Fitting a minibinder to a charged, greasy helix

How do you grip a surface that is both oily and positively charged? That is the problem posed by this site on the beta subunit of coenzyme F420-reducing hydrogenase from Eubacteriales. Its helices mix lysine and arginine with phenylalanine, leucine and isoleucine, and a binder has to cope with both kinds of side chain. Nothing here was measured: all structures and outcomes come from a predictive model.

Target sequence: MNDYYKKFEKPIVFAVKHKNLITRLNSRSGGIFTAISDYVLDDGGVVYGCILDEKFNAVHIRADNKLERDKMMGSKYIQSNIGDTLKKVRLDLDAGKKVLFTGTSCQVAGLLKFIGESNQNLLCVDIVCHGVPSSKVLHKYIRWQEKKVGSPCVGIDFRNKKDYGWSSHIETLVFANGTKISSEVFKNLFYGHQCLRPACYKCPFKNIVHPGDITIADYWGIDKAAPGFNDNKGVSLVLINNKFGNEIFEKLKNIEYKKCRIEDSMQPPLEAPFPEPKNRSKFWTDFERKSFNYLAARYGGNSFLSRTKHTIKKIFVKFLK

Starting binder: MDDDDDDDDEEELEEEFDRALDEFENTDFENVSDAIEFVKQNLRPFLESDEDLKEIKQYLKKA

Computed backbone of the complex, before any changes:
């Protein structure tokens, strides 16, 4: 292994905010993906990343311009279908193109194994991955919301930062009839861990040793790590894993950043895989046998009790006036 | 066979709850005791247990 691509014993850590506010608001975190992908695109390269298509399937696409790259911004939650993406990356590299590949750690590791050797034209960026939920759960959730609204869903924002701030975890759905709803049901299903892919409970990348040249995430814990840096509009955690990643980071434009310590940057997915919950088998039995109203109530925090308490908060405001 | 009937019953239960909850939200209660009484009369049938009711009562009293 070339020393240039040899992993550091501990990653170099930065807190990053993109200088453009619109970019930050459209990003999952602080906008580091846009800064990295701009660098590659401005150098005549191509970007591979995940989008959510109009049928709510996650797919990897190839972008050679910023308009197509912008489709990759935001949270996706479900794992993309790689399809023939690895072959396309090899073809671009064989043609001498610079390539940014972004994905989960397992996808980046898979690409690196497929390519075989280090390539200075290939920049890999992975994420601090919580785990990947089943697409069946997402699709059933969307159909359930469509039935309740009476209109097809045309879009979902898995973490609506614009309306609820960066620290929130609230999904928002937009429907063809103009209705817009916000919910925590899918988020609760996801963080319940019952619907993760089986491999995610044994994921070898739930630590600080990541396969990408650079690893990116939301910077949970930023207020301790860099007091005064957080404005609740998103801060990126950036782990620089090797010399190549560091050289690329030093060339990035339009970012404000602060060097941080790895000890102040730990998050659960950097420590260990989440254990398989005791009720996972029951969840999948219920998923096949019960209505989504039942699933939302039992696993999604949408019980009659929970809805009653929410309404009480609305009434509480009236009593105080 | 029972799946179709179960779906209709469940949807009706959801609609009944939504109507009761909407009435709760739109009622001008003079005091917390009247709100608690509404819950006991109109929402308790949808709750799983008396512990749920106790939790709601406690939640209302914090208001």
């Amino acid at each position: 292994m070339n020393d240039y691509y040899k992993k550091f014993e501990k990653p170099i850590v930065f807190a990053v905010k993109h200088k453009n506010l619109i970019t930050r608001l459209n990003s999952r975190s602080g906008g580091i993906f846009t800064a990295i992908s701009d660098y590659v695109l401005d150098d005549g390269g191509v970007v591979y990343g995940c989008i959510l298509d109009e049928k709510f399937n996650a797919v990897h696409i190839r972008a050679d311009n910023k308009l197509e790259r912008d489709k990759m911004m935001g949270s996706k939650y479900i794992q993309s279908n790689i399809g023939d993406t690895l072959k396309k990356v090899r073809l671009d590299l064989d043609a001498g193109k610079k390539v940014l590949f972004t994905g989960t750690s397992c996808q980046v590791a898979g690409l690196l194994k497929f390519i075989g050797e280090s390539n200075q034209n290939l920049l890999c960026v992975d994420i601090v991955c919580h785990g990947v939920p089943s697409s069946k759960v997402l699709h059933k959730y969307i159909r359930w919301q469509e039935k309740k609204v009476g209109s097809p869903c045309v879009g979902i924002d898995f973490r609506n930062k614009k309306d609820y701030g960066w620290s929130s975890h609230i999904e928002t759905l937009v429907f063809a009839n103009g209705t817009k709803i916000s919910s925590e049901v899918f988020k609760n299903l996801f963080y319940g861990h019952q619907c993760l892919r089986p491999a995610c409970y044994k994921c070898p990348f739930k630590n600080i040793v990541h396969p990408g040249d650079i690893t990116i995430a939301d910077y949970w814990g930023i207020d301790k790590a860099a007091p005064g840096f957080n404005d609740n509009k998103g801060v990126s955690l950036v782990l620089i894993n090797n010399k190549f990643g560091n050289e690329i980071f030093e060339k990035l434009k339009n970012i404000e950043y602060k060097k941080c310590r790895i000890e102040d940057s730990m998050q659960p997915p950097l420590e260990a895989p989440f254990p398989e919950p005791k009720n996972r088998s029951k969840f999948w039995t219920d998923f096949e046998r019960k209505s989504f109203n039942y699933l939302a109530a039992r696993y999604g925090g949408n019980s009659f009790l929970s809805r009653t308490k929410h309404t009480i908060k609305k009434i509480f405001v009236k009593f105080l006036k | 066979m029972d799946d179709d009937d179960d779906d209709d019953d469940e949807e009706e239960l959801e609609e009944e709850f939504d109507r009761a909850l909407d009435e709760f939200e739109n009622t001008d209660f003079e005091n917390v005791s009247d709100a608690i009484e509404f819950v006991k009369q109109n929402l308790r049938p949808f709750l799983e247990s008396d512990e749920d009711l106790k939790e709601i009562k406690q939640y209302l009293k914090k208001a």

The binder has 63 residues, so every higher residue number below belongs to the target. Each candidate is compared with the baseline, the best design so far.

Problem: What does E10L/E14Y/L21T do to the binder's first helix?

Solution: The candidate ranks far lower. In the baseline, Glu10 hydrogen-bonds to target Ser291, Glu14 pairs with Arg307, and Leu21 rests on Arg307, Thr308 and Thr311. The model cannot place the new binder reliably, so the cause stays unclear.

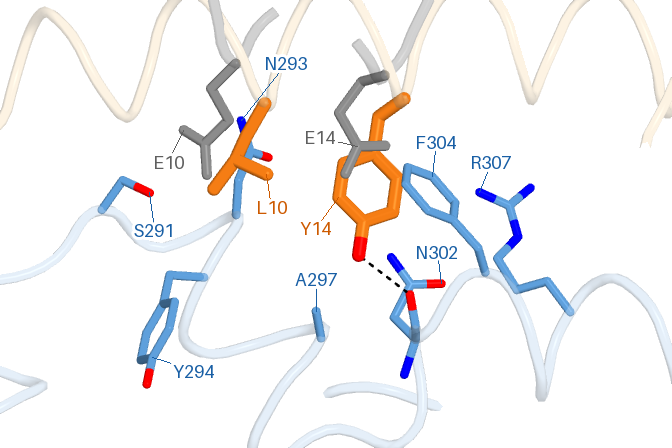
E14Y and E10L near target Ser291, Asn293 and Arg307, with old side chains gray, new ones orange and target residues blue. In every panel, a dashed line is a polar contact in that particular model; the text counts only contacts that most of the models share.

Problem: How does E14D/D50E, which shortens one acid and lengthens another, fare?

Solution: It scores below the baseline. Asp14 keeps the salt bridge to target Arg307 and adds Lys148, but loses Glu14's packing against Asn293 and Phe304, which may matter more. Position 50 has no lasting target contact either way.

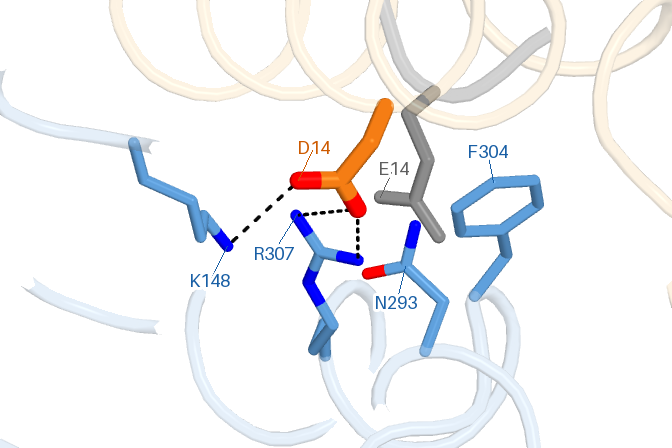
E14D with target Lys148, Asn293, Phe304 and Arg307.

Problem: What happens with D5I/E10F/E11D?

Solution: Predicted affinity increases, and this becomes the baseline. Phe10 gives up Glu10's hydrogen bond to target Ser291 but spreads across Asn293, Tyr294, Ala297 and Phe304, a largely nonpolar patch suited to a ring. Asp11 trades a salt bridge with Lys147 for hydrogen bonds to Ser291 and Asn293. Position 5, previously free, bonds through its backbone to Lys290. No single swap can take the credit.

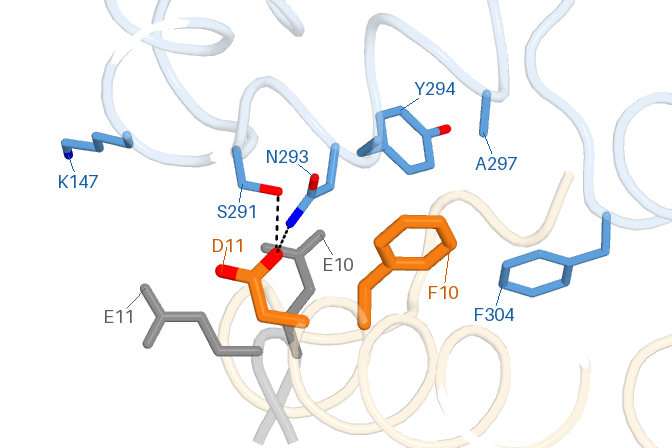
E10F and E11D with target Lys147, Ser291, Asn293, Tyr294 and Phe304.

Problem: What comes of E14V/L21Q?

Solution: This is a better predicted binder, and both swaps join the baseline. Val14 gives up the salt bridge to target Arg307 and touches Phe304 as well as Asn293. Gln21 replaces leucine's packing with hydrogen bonds to Arg307 and Thr311, while binder Asp18 gains Lys148 and Asp28 gains Lys318. Plausibly, each swapped position now better matches its neighbors' polarity.

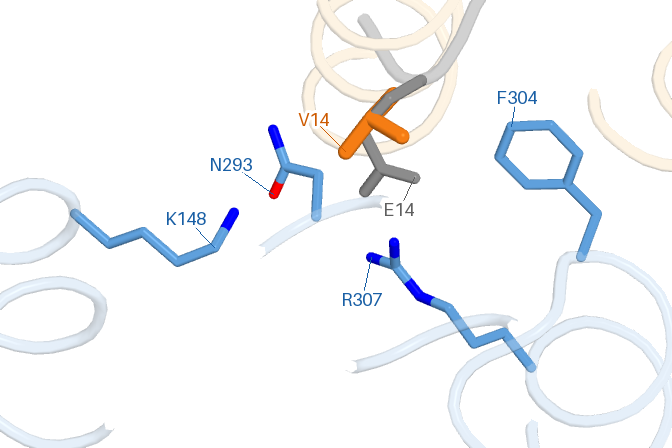
E14V with target Asn293, Phe304 and Arg307.

Problem: How does L13M/V14D compare?

Solution: Predicted affinity decreases sharply. Met13 touches target Phe304 as leucine did, but Asp14 leaves that ring and pairs with Arg307. Binder Gln21 loses its bond to the same arginine, so the new salt bridge may come at a price.

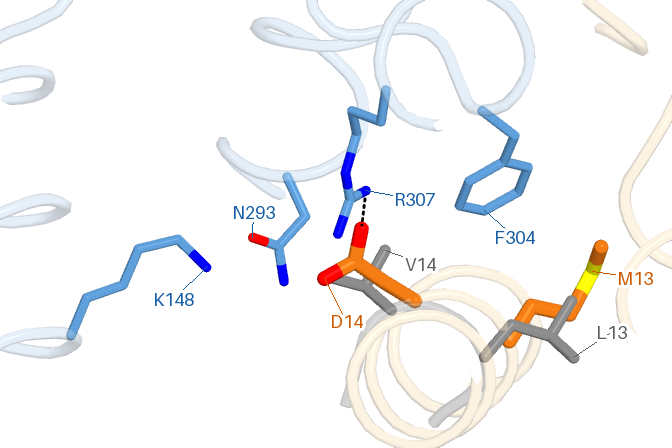
V14D and L13M with target Asn293, Phe304 and Arg307.

Problem: What is the effect of F17H/Q21L?

Solution: The pair ranks lower. His17 keeps phenylalanine's contacts with target Phe304 and Arg307 and adds hydrogen bonds to Arg307 and Thr308. Leu21 returns to packing without glutamine's hydrogen bonds, and the Asp18–Lys148 and Asp28–Lys318 salt bridges disappear. Histidine's new bonds apparently do not compensate.

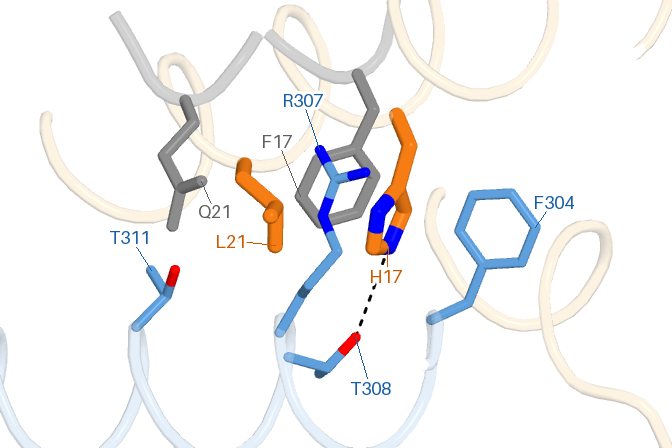
F17H and Q21L with target Phe304, Arg307, Thr308 and Thr311.

Problem: Where does L13M/L47F land?

Solution: Far below the baseline. Met13 still meets target Phe304, and Phe47 adds Thr308 to leucine's contacts with Phe304 and Leu305. However, binder Met1 leaves Tyr294, Ala297 and Arg298, and Asp7 moves near the like-charged Asp286. The larger ring may be shifting the binder.

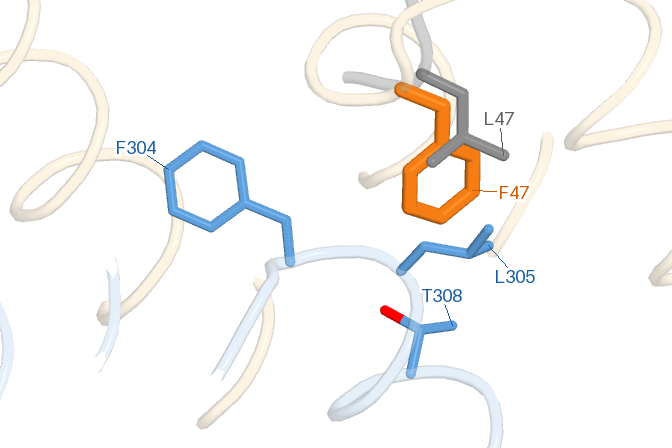
L47F with target Phe304, Leu305 and Thr308, the old binder overlaid on the new pose.

Problem: What about D7K/V14D/D50E?

Solution: It is a poorer predicted binder. Reversing the charge at position 7 removes a salt bridge to target Lys290 and a hydrogen bond to Ser291's backbone, leaving only packing with Ser291. Asp14 again exchanges Phe304 for Arg307, and position 50 stays out of contact.

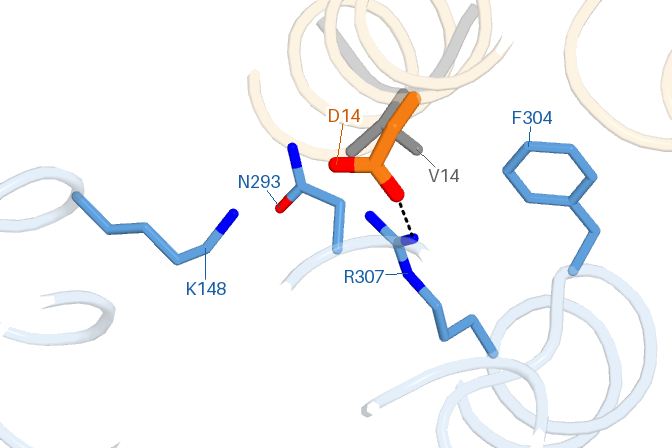
V14D with target Lys148, Asn293, Phe304 and Arg307.

Problem: How does the binder respond to D2N/D3N/L60R?

Solution: It ranks much lower. Asn3 only grazes target Arg298, whereas Asp3 formed salt bridges with Lys282 and Arg298 and a hydrogen bond to Tyr294. Position 2 loses a faint touch on Tyr294, and Arg60 abandons Leu60's contact with Ile312. Lost charge pairing and lost packing could both contribute.

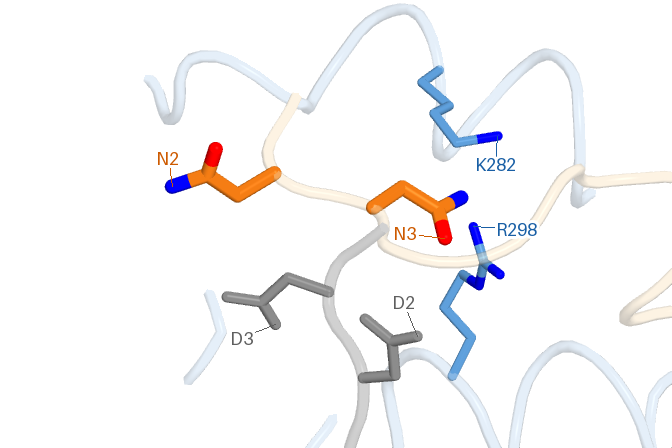
D3N and D2N with target Lys282 and Arg298, the old binder overlaid on the new pose.

Problem: What does V14D/A35I do?

Solution: Predicted affinity decreases. Asp14 once more pairs with target Arg307 and lets go of Phe304. In the second helix, Ile35 reaches Phe316 as well as alanine's partner Ile315, but its neighbors Val32 and Ile36 lose Phe319 and Ile315, respectively.

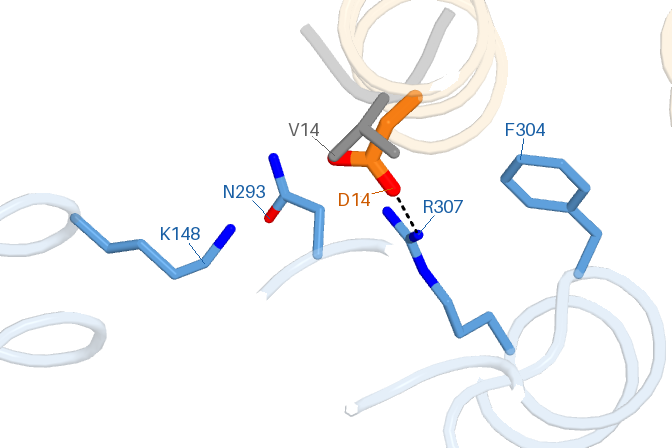
V14D with target Asn293, Phe304 and Arg307.

Problem: How does L47F/D50E perform?

Solution: It scores far below the baseline. Phe47 keeps target Leu305 and gains Thr308 but loses Phe304, while position 50 remains uninvolved. Both candidates carrying Phe47 fall steeply, suggesting that leucine fits this loop position better.

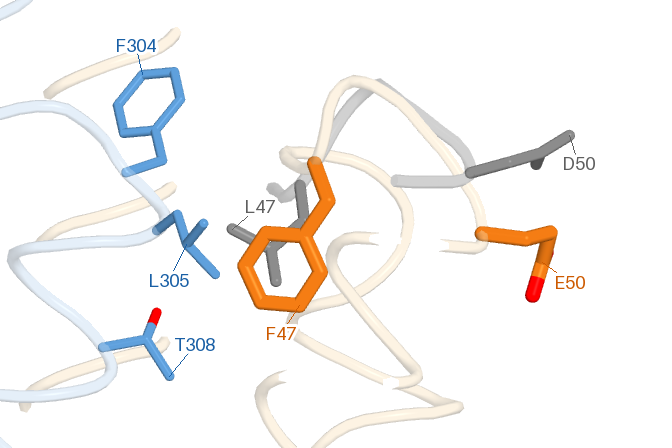
L47F and D50E with target Phe304, Leu305 and Thr308.

Problem: What follows from F17Y/F24Y/D52E?

Solution: A much poorer predicted binder. Tyr17 keeps its ring contacts and adds hydrogen bonding to target Thr308. Tyr24 still meets Thr311 and Ile315, and Glu52 still meets Leu305. These local contacts do not explain the drop, though binder Met1 loses its hold on Tyr294, Ala297 and Arg298.

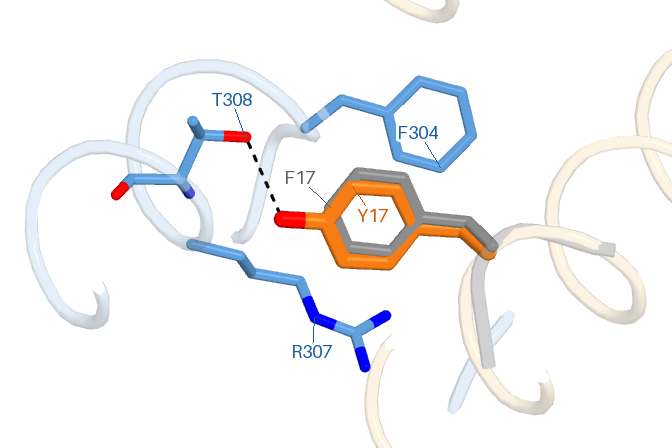
F17Y with target Phe304, Arg307 and Thr308, the old binder overlaid on the new pose.

Problem: How does M1Q/I56V rank?

Solution: It ranks lower. Gln1 leaves methionine's patch on target Tyr294, Ala297 and Arg298. In the third helix, the shorter Val56 keeps Thr308 but no longer reaches Leu305 or Ile312. Both swaps shed nonpolar contact, the likely cost.

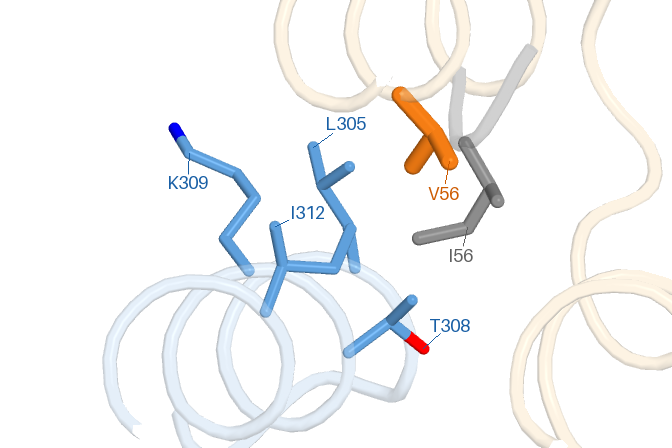
I56V with target Leu305, Thr308 and Ile312.

Problem: What is the result of F17R/E25Q/N31D?

Solution: Predicted affinity decreases steeply, and no trustworthy pose emerges. Previously, Phe17 lay against target Phe304 and Arg307, Glu25 paired with Lys314, and Asn31 brushed Phe319. An arginine facing Arg307 could be repelled, but that is conjecture.

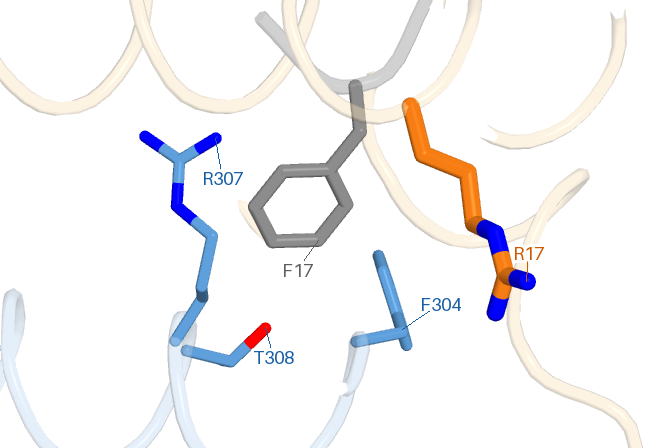
F17R with target Phe304, Arg307 and Thr308.

Problem: What happens with D18I/A35K/V39Q?

Solution: The candidate ranks far lower, with its placement uncertain. Ile18 cannot replace Asp18's salt bridges to target Lys148 and Arg307. Lysine and glutamine also bring polar groups to where Ala35 met Ile315 and Val39 met Ile312, a probable mismatch.

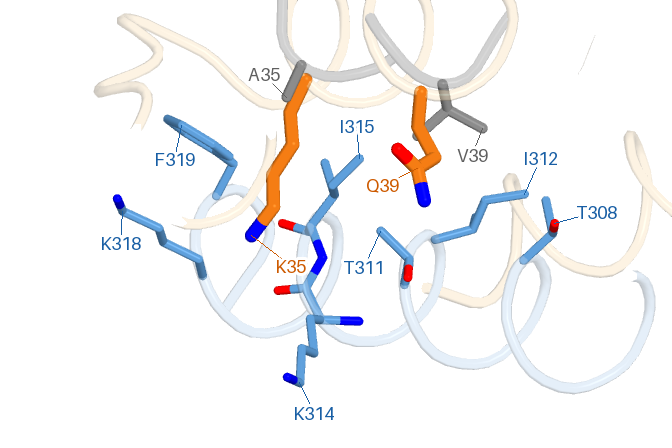
V39Q and A35K near target Ile312 and Ile315, the variant overlaid on the earlier design's pose.

Problem: How does E25Q/F29T compare?

Solution: It scores far below the baseline. Gln25 only skims target Thr311 and Lys314, losing glutamate's salt bridge, and the nearby Asp28–Lys318 pair also breaks. Position 29 just brushes Phe319 before and after, although removing its ring might disturb the binder's own fold.

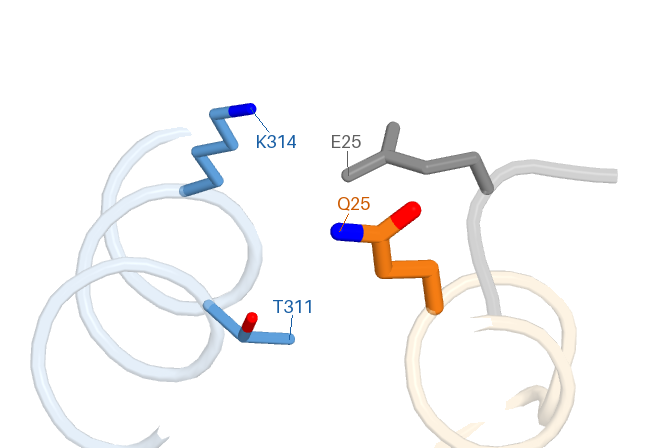
E25Q with target Thr311 and Lys314.

Problem: What does D3L/D18N/A35E give?

Solution: A far poorer predicted binder that the model cannot position with confidence. The swaps remove the acids that paired with target Lys282, Arg298, Lys148 and Arg307, and put a charge where Ala35 faced Ile315. Any of these could be responsible.

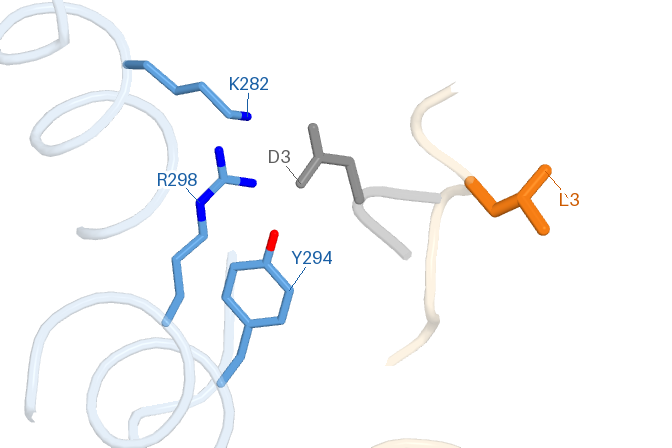
D3L near target Lys282, Tyr294 and Arg298, the variant overlaid on the earlier design's pose.

The best design overall carries D5I/E10F/E11D/E14V/L21Q. It ranks far higher than the start, and its interface is predicted with confidence.

Final binder: MDDDIDDDDFDELVEEFDRAQDEFENTDFENVSDAIEFVKQNLRPFLESDEDLKEIKQYLKKA

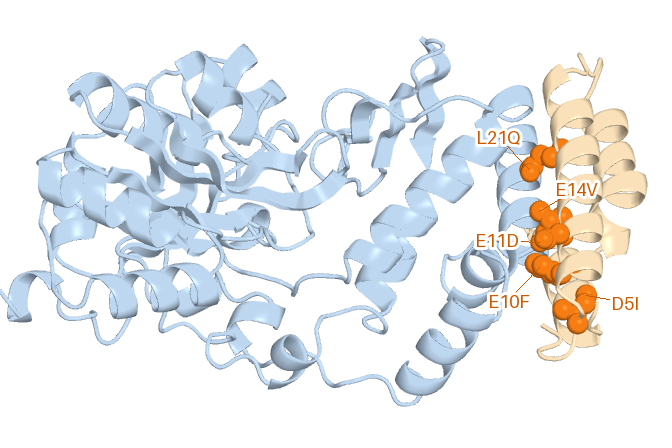
The final complex, with the target pale blue, the binder pale orange and side chains that differ from the start as orange spheres.

The predictions favor a nonpolar core edged with acids, though swaps came in groups and individual roles are inferred. Binder Phe10, Leu13, Val14, Phe17, Phe46 and Leu47 surround target Phe304, while Met1 joins Phe10 on Tyr294 and Ala297. Farther along, Phe24, Ala35, Val39, Ile56 and Leu60 cover the stretch containing Ile312 and Ile315.

Around that core, the model prefers acids at binder positions 3, 7, 18, 25 and 28, facing the target's lysines and arginines. It also favors hydrogen-bonding side chains at 11, for Ser291 and Asn293, and at 21, for Arg307 and Thr311. The predictions argue against neutralizing or reversing the edge charges, placing aspartate at 14, enlarging Leu47 to phenylalanine, or putting polar groups at 17, 35 and 39.